How does a small protein grip a surface that offers a strand's backbone, greasy helical patches and charged loops side by side? This site on a bacterial OsmC family protein poses that problem to a minibinder.

Target sequence: MGTHQVLVDRPAPKGGADMGPMGGELFLAAVGGCFMSNLLAAIRARDSKISEVRTEVTGTIADSPARFEALELSIAAEGPDRDLLPHLVEIADRGCIMMNTLRGKLDVRLRIATPC

Starting binder: QKKEYSAVITYDKDDDNGFGYFEILLRSTEDGKERLFLFIVGYDLKTGEVLRTIFLRVPKDDVKKISAEFIAKLKQ

This is the structural model for those sequences.
Amino acid sequence: MGTHQVLVDRPAPKGGADMGPMGGELFLAAVGGCFMSNLLAAIRARDSKISEVRTEVTGTIADSPARFEALELSIAAEGPDRDLLPHLVEIADRGCIMMNTLRGKLDVRLRIATPC
Amino acid sequence: QKKEYSAVITYDKDDDNGFGYFEILLRSTEDGKERLFLFIVGYDLKTGEVLRTIFLRVPKDDVKKISAEFIAKLKQ
Repeated sequence: MGTHQVLVDRPAPKGGADMGPMGGELFLAAVGGCFMSNLLAAIRARDSKISEVRTEVTGTIADSPARFEALELSIAAEGPDRDLLPHLVEIADRGCIMMNTLRGKLDVRLRIATPC
Repeated sequence: QKKEYSAVITYDKDDDNGFGYFEILLRSTEDGKERLFLFIVGYDLKTGEVLRTIFLRVPKDDVKKISAEFIAKLKQ
């Protein structure tokens, strides 16, 4: 993030002022950002005509103790070369520090959301 | 209790106007109550300079409007 700042807070019922996202939300953004960076790099390296790239990271919370028990990444994109997306996603997954770090620690799943 | 958190990261660019942007929508749902934070960074494609950012809590129905207004300002 260079010289930029992000305010982190909690909602009022959890003792915060509701001025910004919780750490858990930023954690998901970091996972999605790492994956997106790798995916965009793979797209560029292959000159793929893919646009409107979207990565959704959904975290399922468990109790006892409170934790993420599962993450699902849902990938969507558009463009003439979108049929390459499954291959590009596989490349991004293998190169992603966050995916490599988390797999084996919790259930991490990938899917492509676009219609076949 | 169902608790679900998500982060949606979207990237696109406008080659004709020379900018790209990342949109991050952070969503949490606890006990049927939903909270949304929207973060968008727009940057110059040639220099990588950050041109504009927003970061705010948003009502669900306003996300598309605020995003469209942000992108429109990048064209100015």

Every structure here, and every gain, loss or lack of change in affinity, is estimated by computation rather than measured. Each design modifies the baseline, the best binder so far.

## Position 6

Problem: What does S to E at position 6 do?

Solution: It is expected to reduce affinity. The binder's serine rests against target T58, but with glutamate no reliable pose emerges. Repulsion from nearby target E56 may contribute.

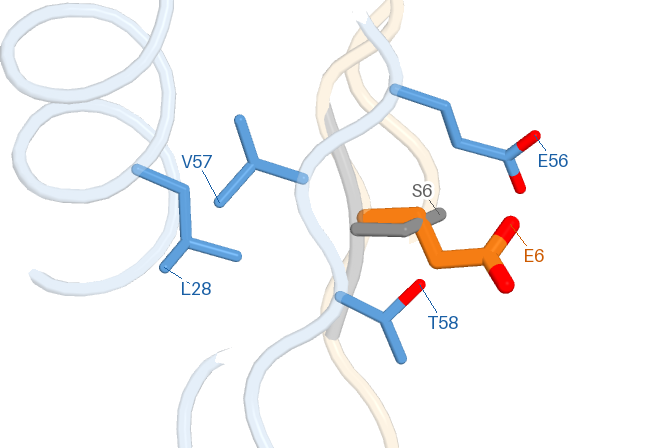
S to E at position 6, with the old side chain gray, the new orange, and target L28, E56, V57 and T58 blue. Dashes in these pictures mark polar contacts in a single prediction; the discussion ignores those that don't recur across predictions.

## Positions 3 and 26

Problem: What about K to Q at position 3 with L to R at position 26?

Solution: Expected affinity falls sharply, and placement becomes uncertain. Binder K3 bonds to target I61 through its backbone, while binder L26 lies against target P21 and E25. Arginine may be too bulky there, though either substitution could be responsible.

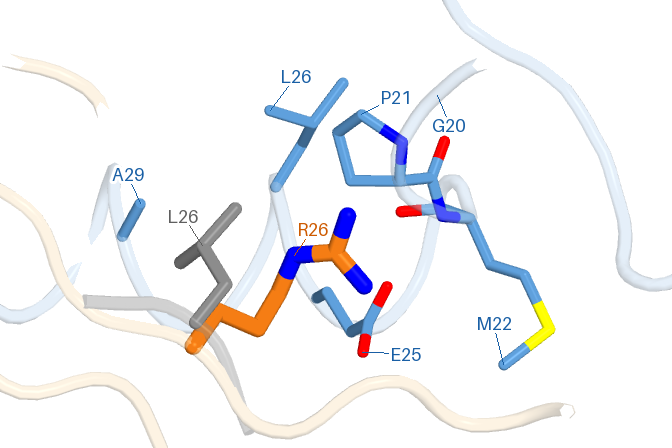
L to R at position 26, overlaid on the earlier pose, near target P21 and E25.

## Positions 4 and 28

Problem: How do E to D at position 4 and S to L at position 28 fare?

Solution: They are expected to reduce affinity greatly, leaving no dependable pose. Aspartate shortens a side chain touching target T58, and leucine cannot replace serine's hydrogen bond to target E25.

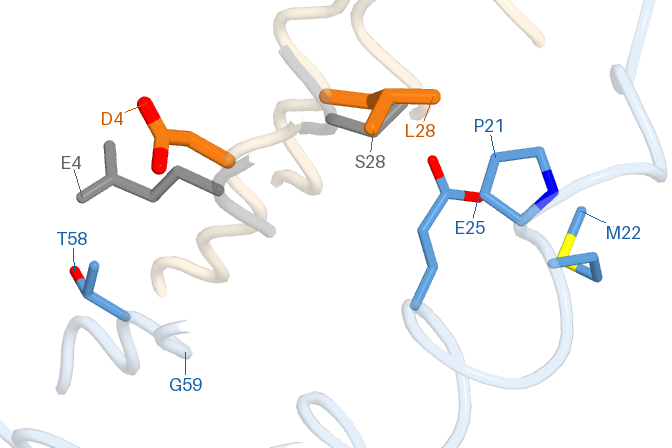
The substitutions at 4 and 28, with target E25 and T58.

## Position 59

Problem: Does P to Y at position 59 matter?

Solution: Predicted affinity is essentially unchanged. Neither residue in this binder loop touches the target consistently, so the starting binder remains the baseline.

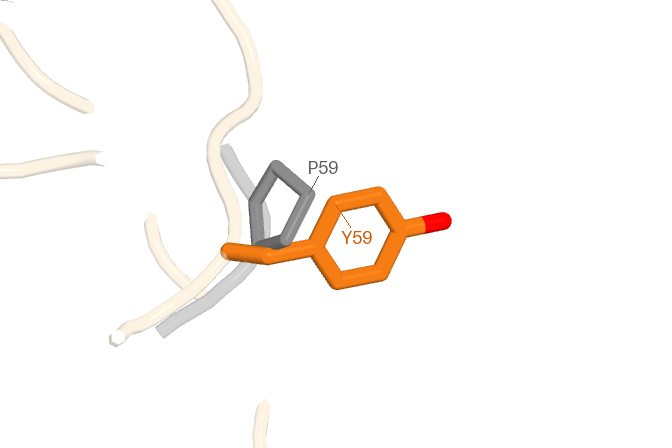
P to Y at position 59, with no target residue close enough to draw.

## Positions 8 and 11

Problem: What follows from V to I at position 8 and Y to F at position 11?

Solution: No real change in affinity is expected. Isoleucine still meets target R54 and E56. Phenylalanine keeps the packing on target L40 and the backbone bond to target V53, suggesting the tyrosine hydroxyl is dispensable. The baseline stays.

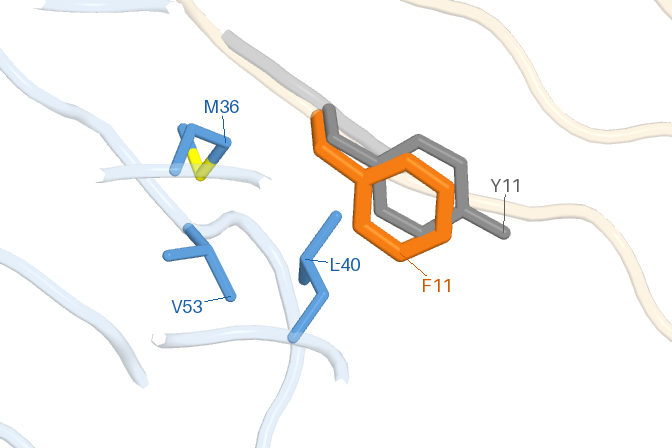
Y to F at position 11, beside target M36, L40 and V53.

## Position 5

Problem: What happens with Y to W at position 5, in the binder's first strand?

Solution: This is expected to enhance affinity, and becomes the baseline. Tryptophan gives up tyrosine's hydrogen bond to target K14, keeps its packing on target M22, E25, I61 and F68, and adds target G24. The backbone bond to target G59 persists. The larger ring probably fills this mostly hydrophobic pocket better.

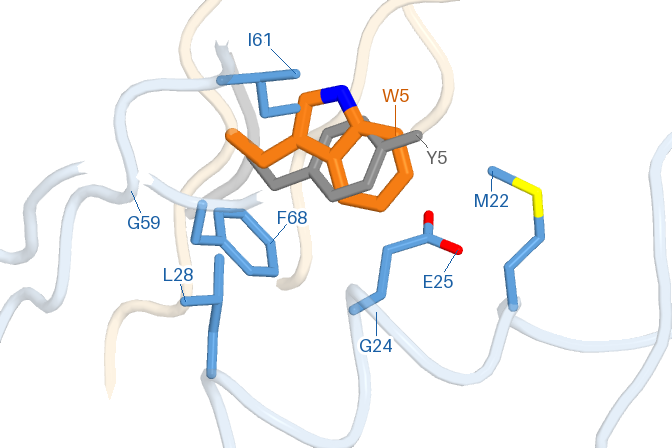
Y to W at position 5, among target M22, G24, I61 and F68.

## Positions 11 and 28

Problem: What comes of Y to M at position 11 with S to A at position 28?

Solution: A large loss of affinity is predicted. Methionine still touches target M36 and L40, but the backbone bond to target V53 disappears, as does binder F22's contact with target L40. Alanine also forfeits the hydrogen bond to target E25.

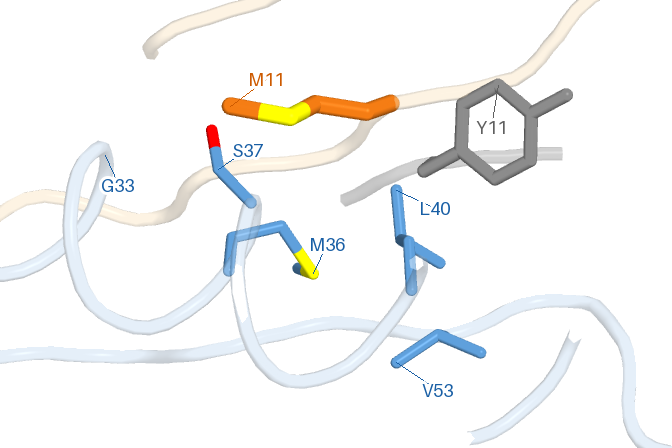
Y to M at position 11, near target G33, M36, L40 and V53.

## Positions 11 and 37

Problem: Suppose Y to M at position 11 accompanies F to Y at position 37?

Solution: The pair is expected to reduce affinity. The new tyrosine hydrogen-bonds to the backbone of target G20, but methionine again loses the bond to target V53. That repetition suggests a ring at 11 helps seat the binder's strand.

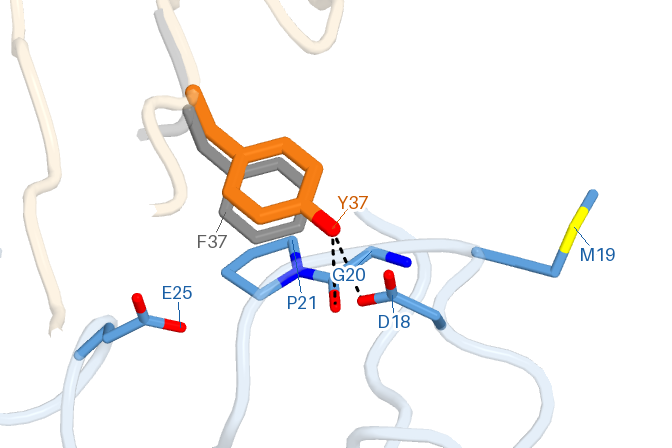
F to Y at position 37, beside target G20 and P21.

## Positions 10 and 12

Problem: How about T to Q at position 10 and D to R at position 12?

Solution: Expected affinity holds level, and the baseline is kept. Glutamine reaches target R54, which threonine only grazes. Arginine removes a like-charge pairing with target E52 but loses a hydrogen bond to its backbone, so the effects may cancel.

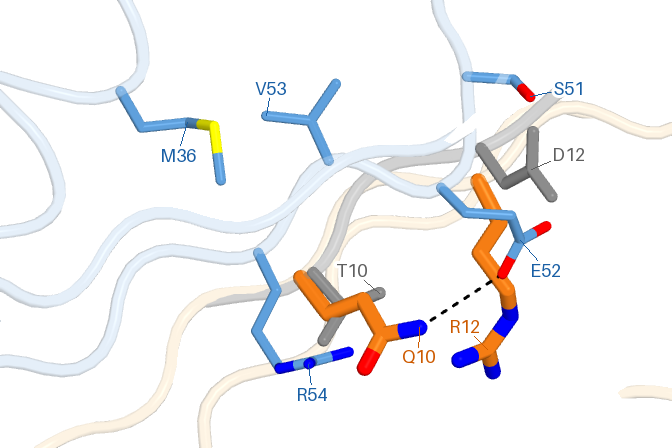
The substitutions at 10 and 12, with target E52 and R54.

## Positions 35 and 57

Problem: What do R to L at position 35 and R to N at position 57 do?

Solution: They are expected to reduce affinity severely. Both binder arginines form salt bridges with target D18, and the one at 35 also engages target E25 and G20. Neither replacement holds any lasting contact, so this acidic patch appears to need positive charge.

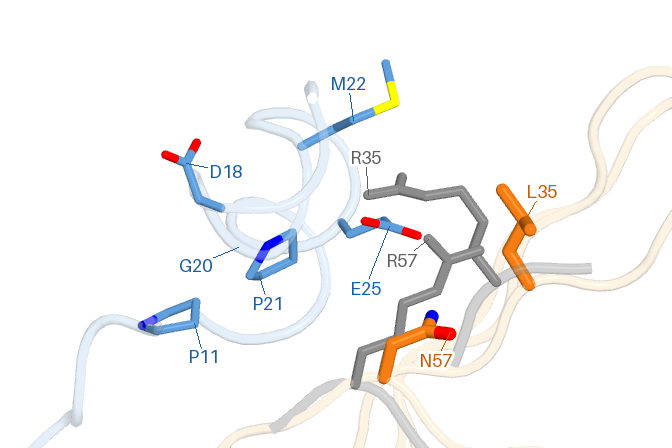
The substitutions at 35 and 57, facing target D18, G20 and E25.

## Positions 7 and 9

Problem: What results from A to I at position 7 and I to V at position 9?

Solution: Predicted affinity drops steeply, with no trustworthy pose. Binder A7 fits against target L28 and A29, and binder I9 against target G32 and M36, while their backbones pair with target V57 and T55. Isoleucine may crowd the first spot, or valine underfill the second.

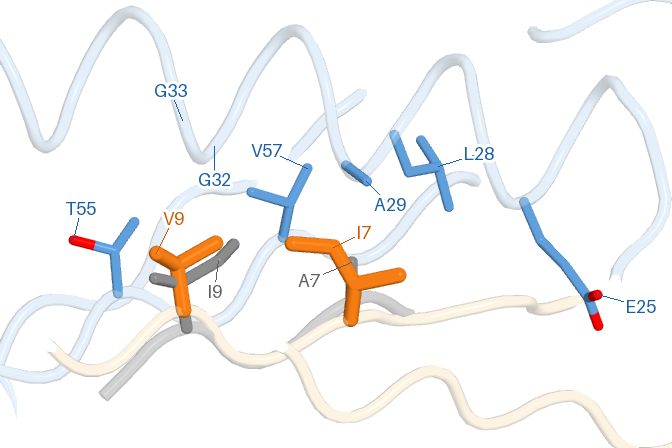
The substitutions at 7 and 9, against target L28, A29 and G32.

## Position 10

Problem: What does T to R at position 10 do alone?

Solution: Affinity is expected to stay much the same. Like glutamine, arginine reaches target R54 without evident benefit, and the baseline keeps threonine.

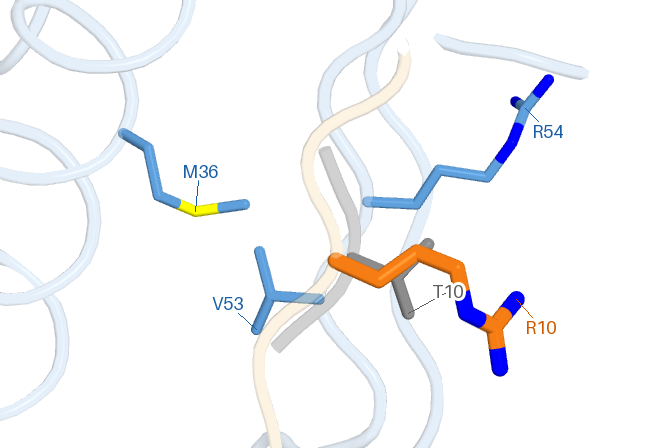
T to R at position 10, near target M36, V53 and R54.

## Positions 5 and 10

Problem: And W to Y at position 5 with T to D at position 10?

Solution: Lower affinity is expected. Aspartate gains a salt bridge to target R54, and tyrosine touches the same residues as tryptophan, so the contacts offer little explanation. The earlier comparison at 5 points to the smaller ring.

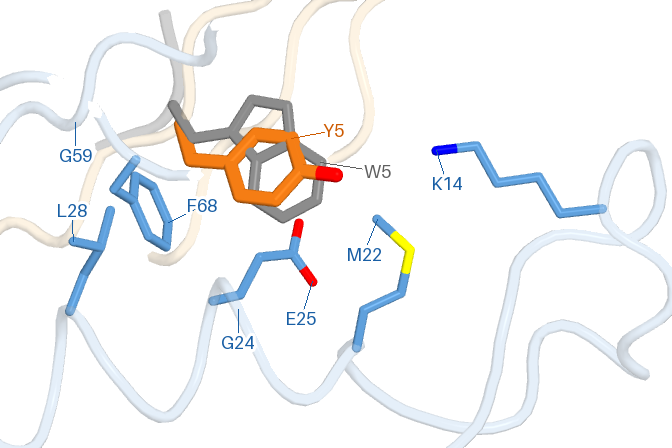
W to Y at position 5, among target M22, G24 and F68.

## Positions 4 and 39

Problem: How do E to Q at position 4 and F to M at position 39 perform?

Solution: Together they are expected to enhance affinity, giving a new baseline. Glutamine keeps the contact with target T58 and adds packing and a hydrogen bond to target T60. Methionine brushes target V6, where phenylalanine has no consistent contact. Neither substitution is tested alone.

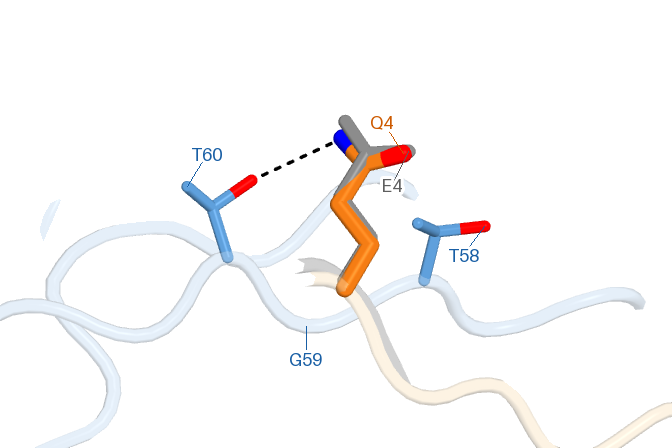
E to Q at position 4, beside target T58, G59 and T60.

## Positions 37 and 55

Problem: What about F to W at position 37 and F to M at position 55?

Solution: The predicted effect on affinity is neutral, leaving the baseline in place. Tryptophan adds target M19 to the contacts with target G20 and P21, while methionine trades target V6 for L7. This surface seems to accept varied hydrophobic shapes.

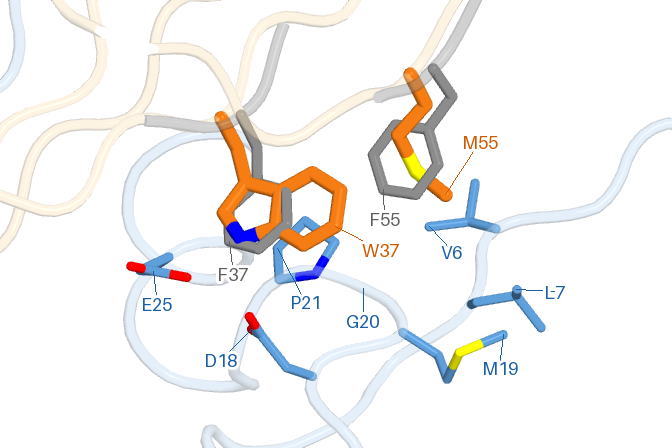
The substitutions at 37 and 55, with target L7, M19 and P21.

## Positions 22 and 55

Problem: What follows F to V at position 22 with F to H at position 55?

Solution: Little change in affinity is expected. Valine loses target L40, and histidine leaves target V6 and P21, only skimming target Q5. Neither phenylalanine appears essential, though the baseline is unchanged.

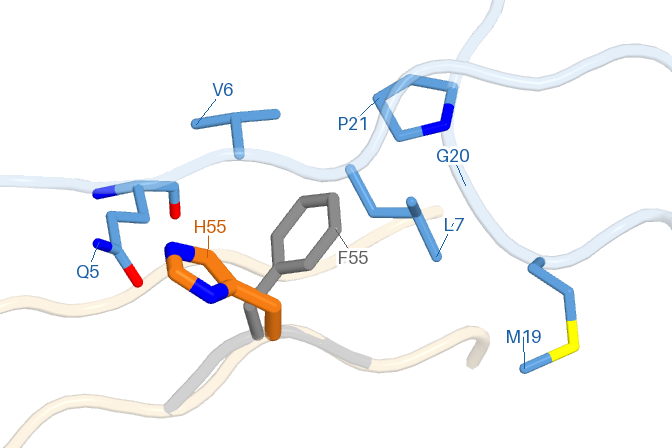
F to H at position 55, near target Q5, V6 and P21.

## Positions 4 and 6

Problem: What happens with Q to Y at position 4 and S to A at position 6?

Solution: These are expected to reduce affinity markedly. Tyrosine retains target T58 but loses both packing and hydrogen bonding with target T60. Alanine makes the same faint contacts as serine, so position 4 is the likelier cause.

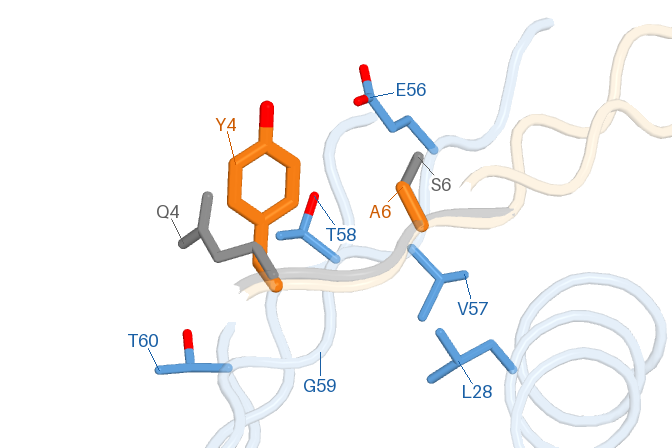
The substitutions at 4 and 6, along target E56, T58 and T60.

## Positions 5 and 9

Problem: What of W to Y at position 5 with I to A at position 9?

Solution: Expected affinity is far lower, and no convincing pose remains. Earlier designs dock with tyrosine at 5, which casts suspicion on alanine, probably too short to cover target G32 and M36.

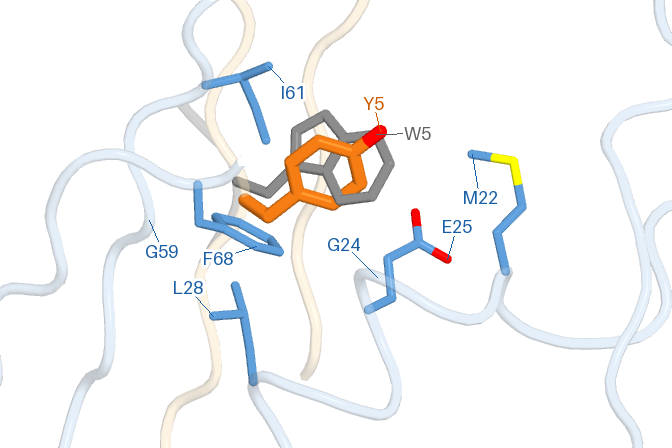
W to Y at position 5, with target M22, I61 and F68.

## Positions 8 and 55

Problem: How do V to T at position 8 and F to N at position 55 fare?

Solution: The pair is expected to enhance affinity and is carried forward. Threonine keeps target R54 but loses target E56, and asparagine only grazes target Q5 and V6. Binder R57 gains a salt bridge to target E25, which may help, but the contacts do not reveal which substitution matters.

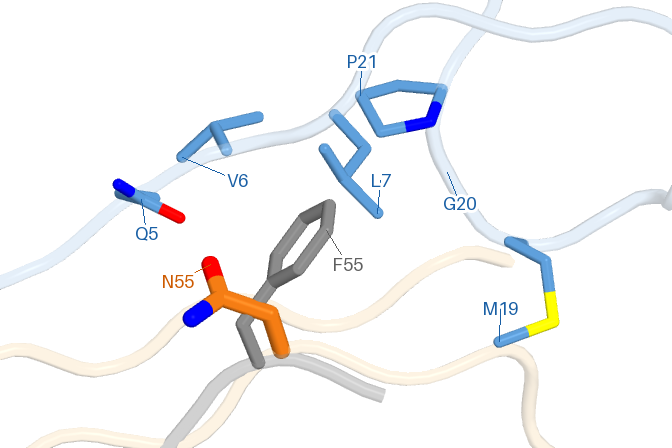
F to N at position 55, near target Q5, V6 and P21.

## What the target wants

That last design is the best overall, with a confidently modelled interface and much higher expected affinity than the start.

Final binder: QKKQWSATITYDKDDDNGFGYFEILLRSTEDGKERLFLMIVGYDLKTGEVLRTINLRVPKDDVKKISAEFIAKLKQ

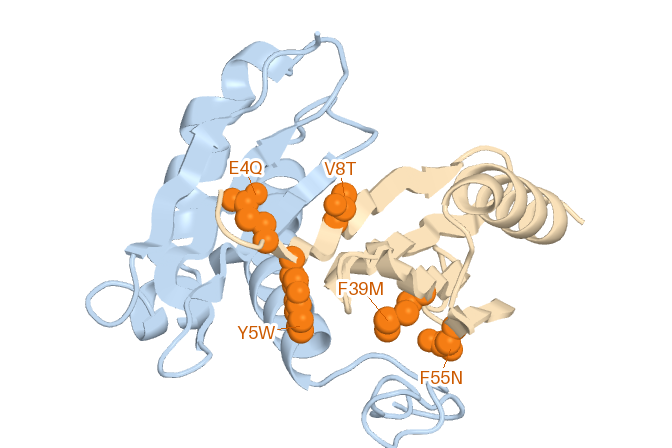
The final complex, target pale blue and binder pale orange, with changed side chains as orange spheres.

The predictions favor a binder strand whose backbone at 3, 5, 7, 9 and 11 pairs with the target's strand from I61 back to V53. Along it, they prefer glutamine at 4, tryptophan at 5, small alanine at 7, isoleucine at 9 and an aromatic ring at 11. Around target D18 and E25, they favor binder arginines at 35 and 57, serine at 28 and leucine at 26. Much of this evidence comes from paired substitutions.

Binder positions 10, 22, 55 and 59 look tolerant, and 55 can be polar. The predictions discourage glutamate at 6, methionine at 11, resizing the side chains at 7 and 9, and removing the polar partners of the target's acidic patch.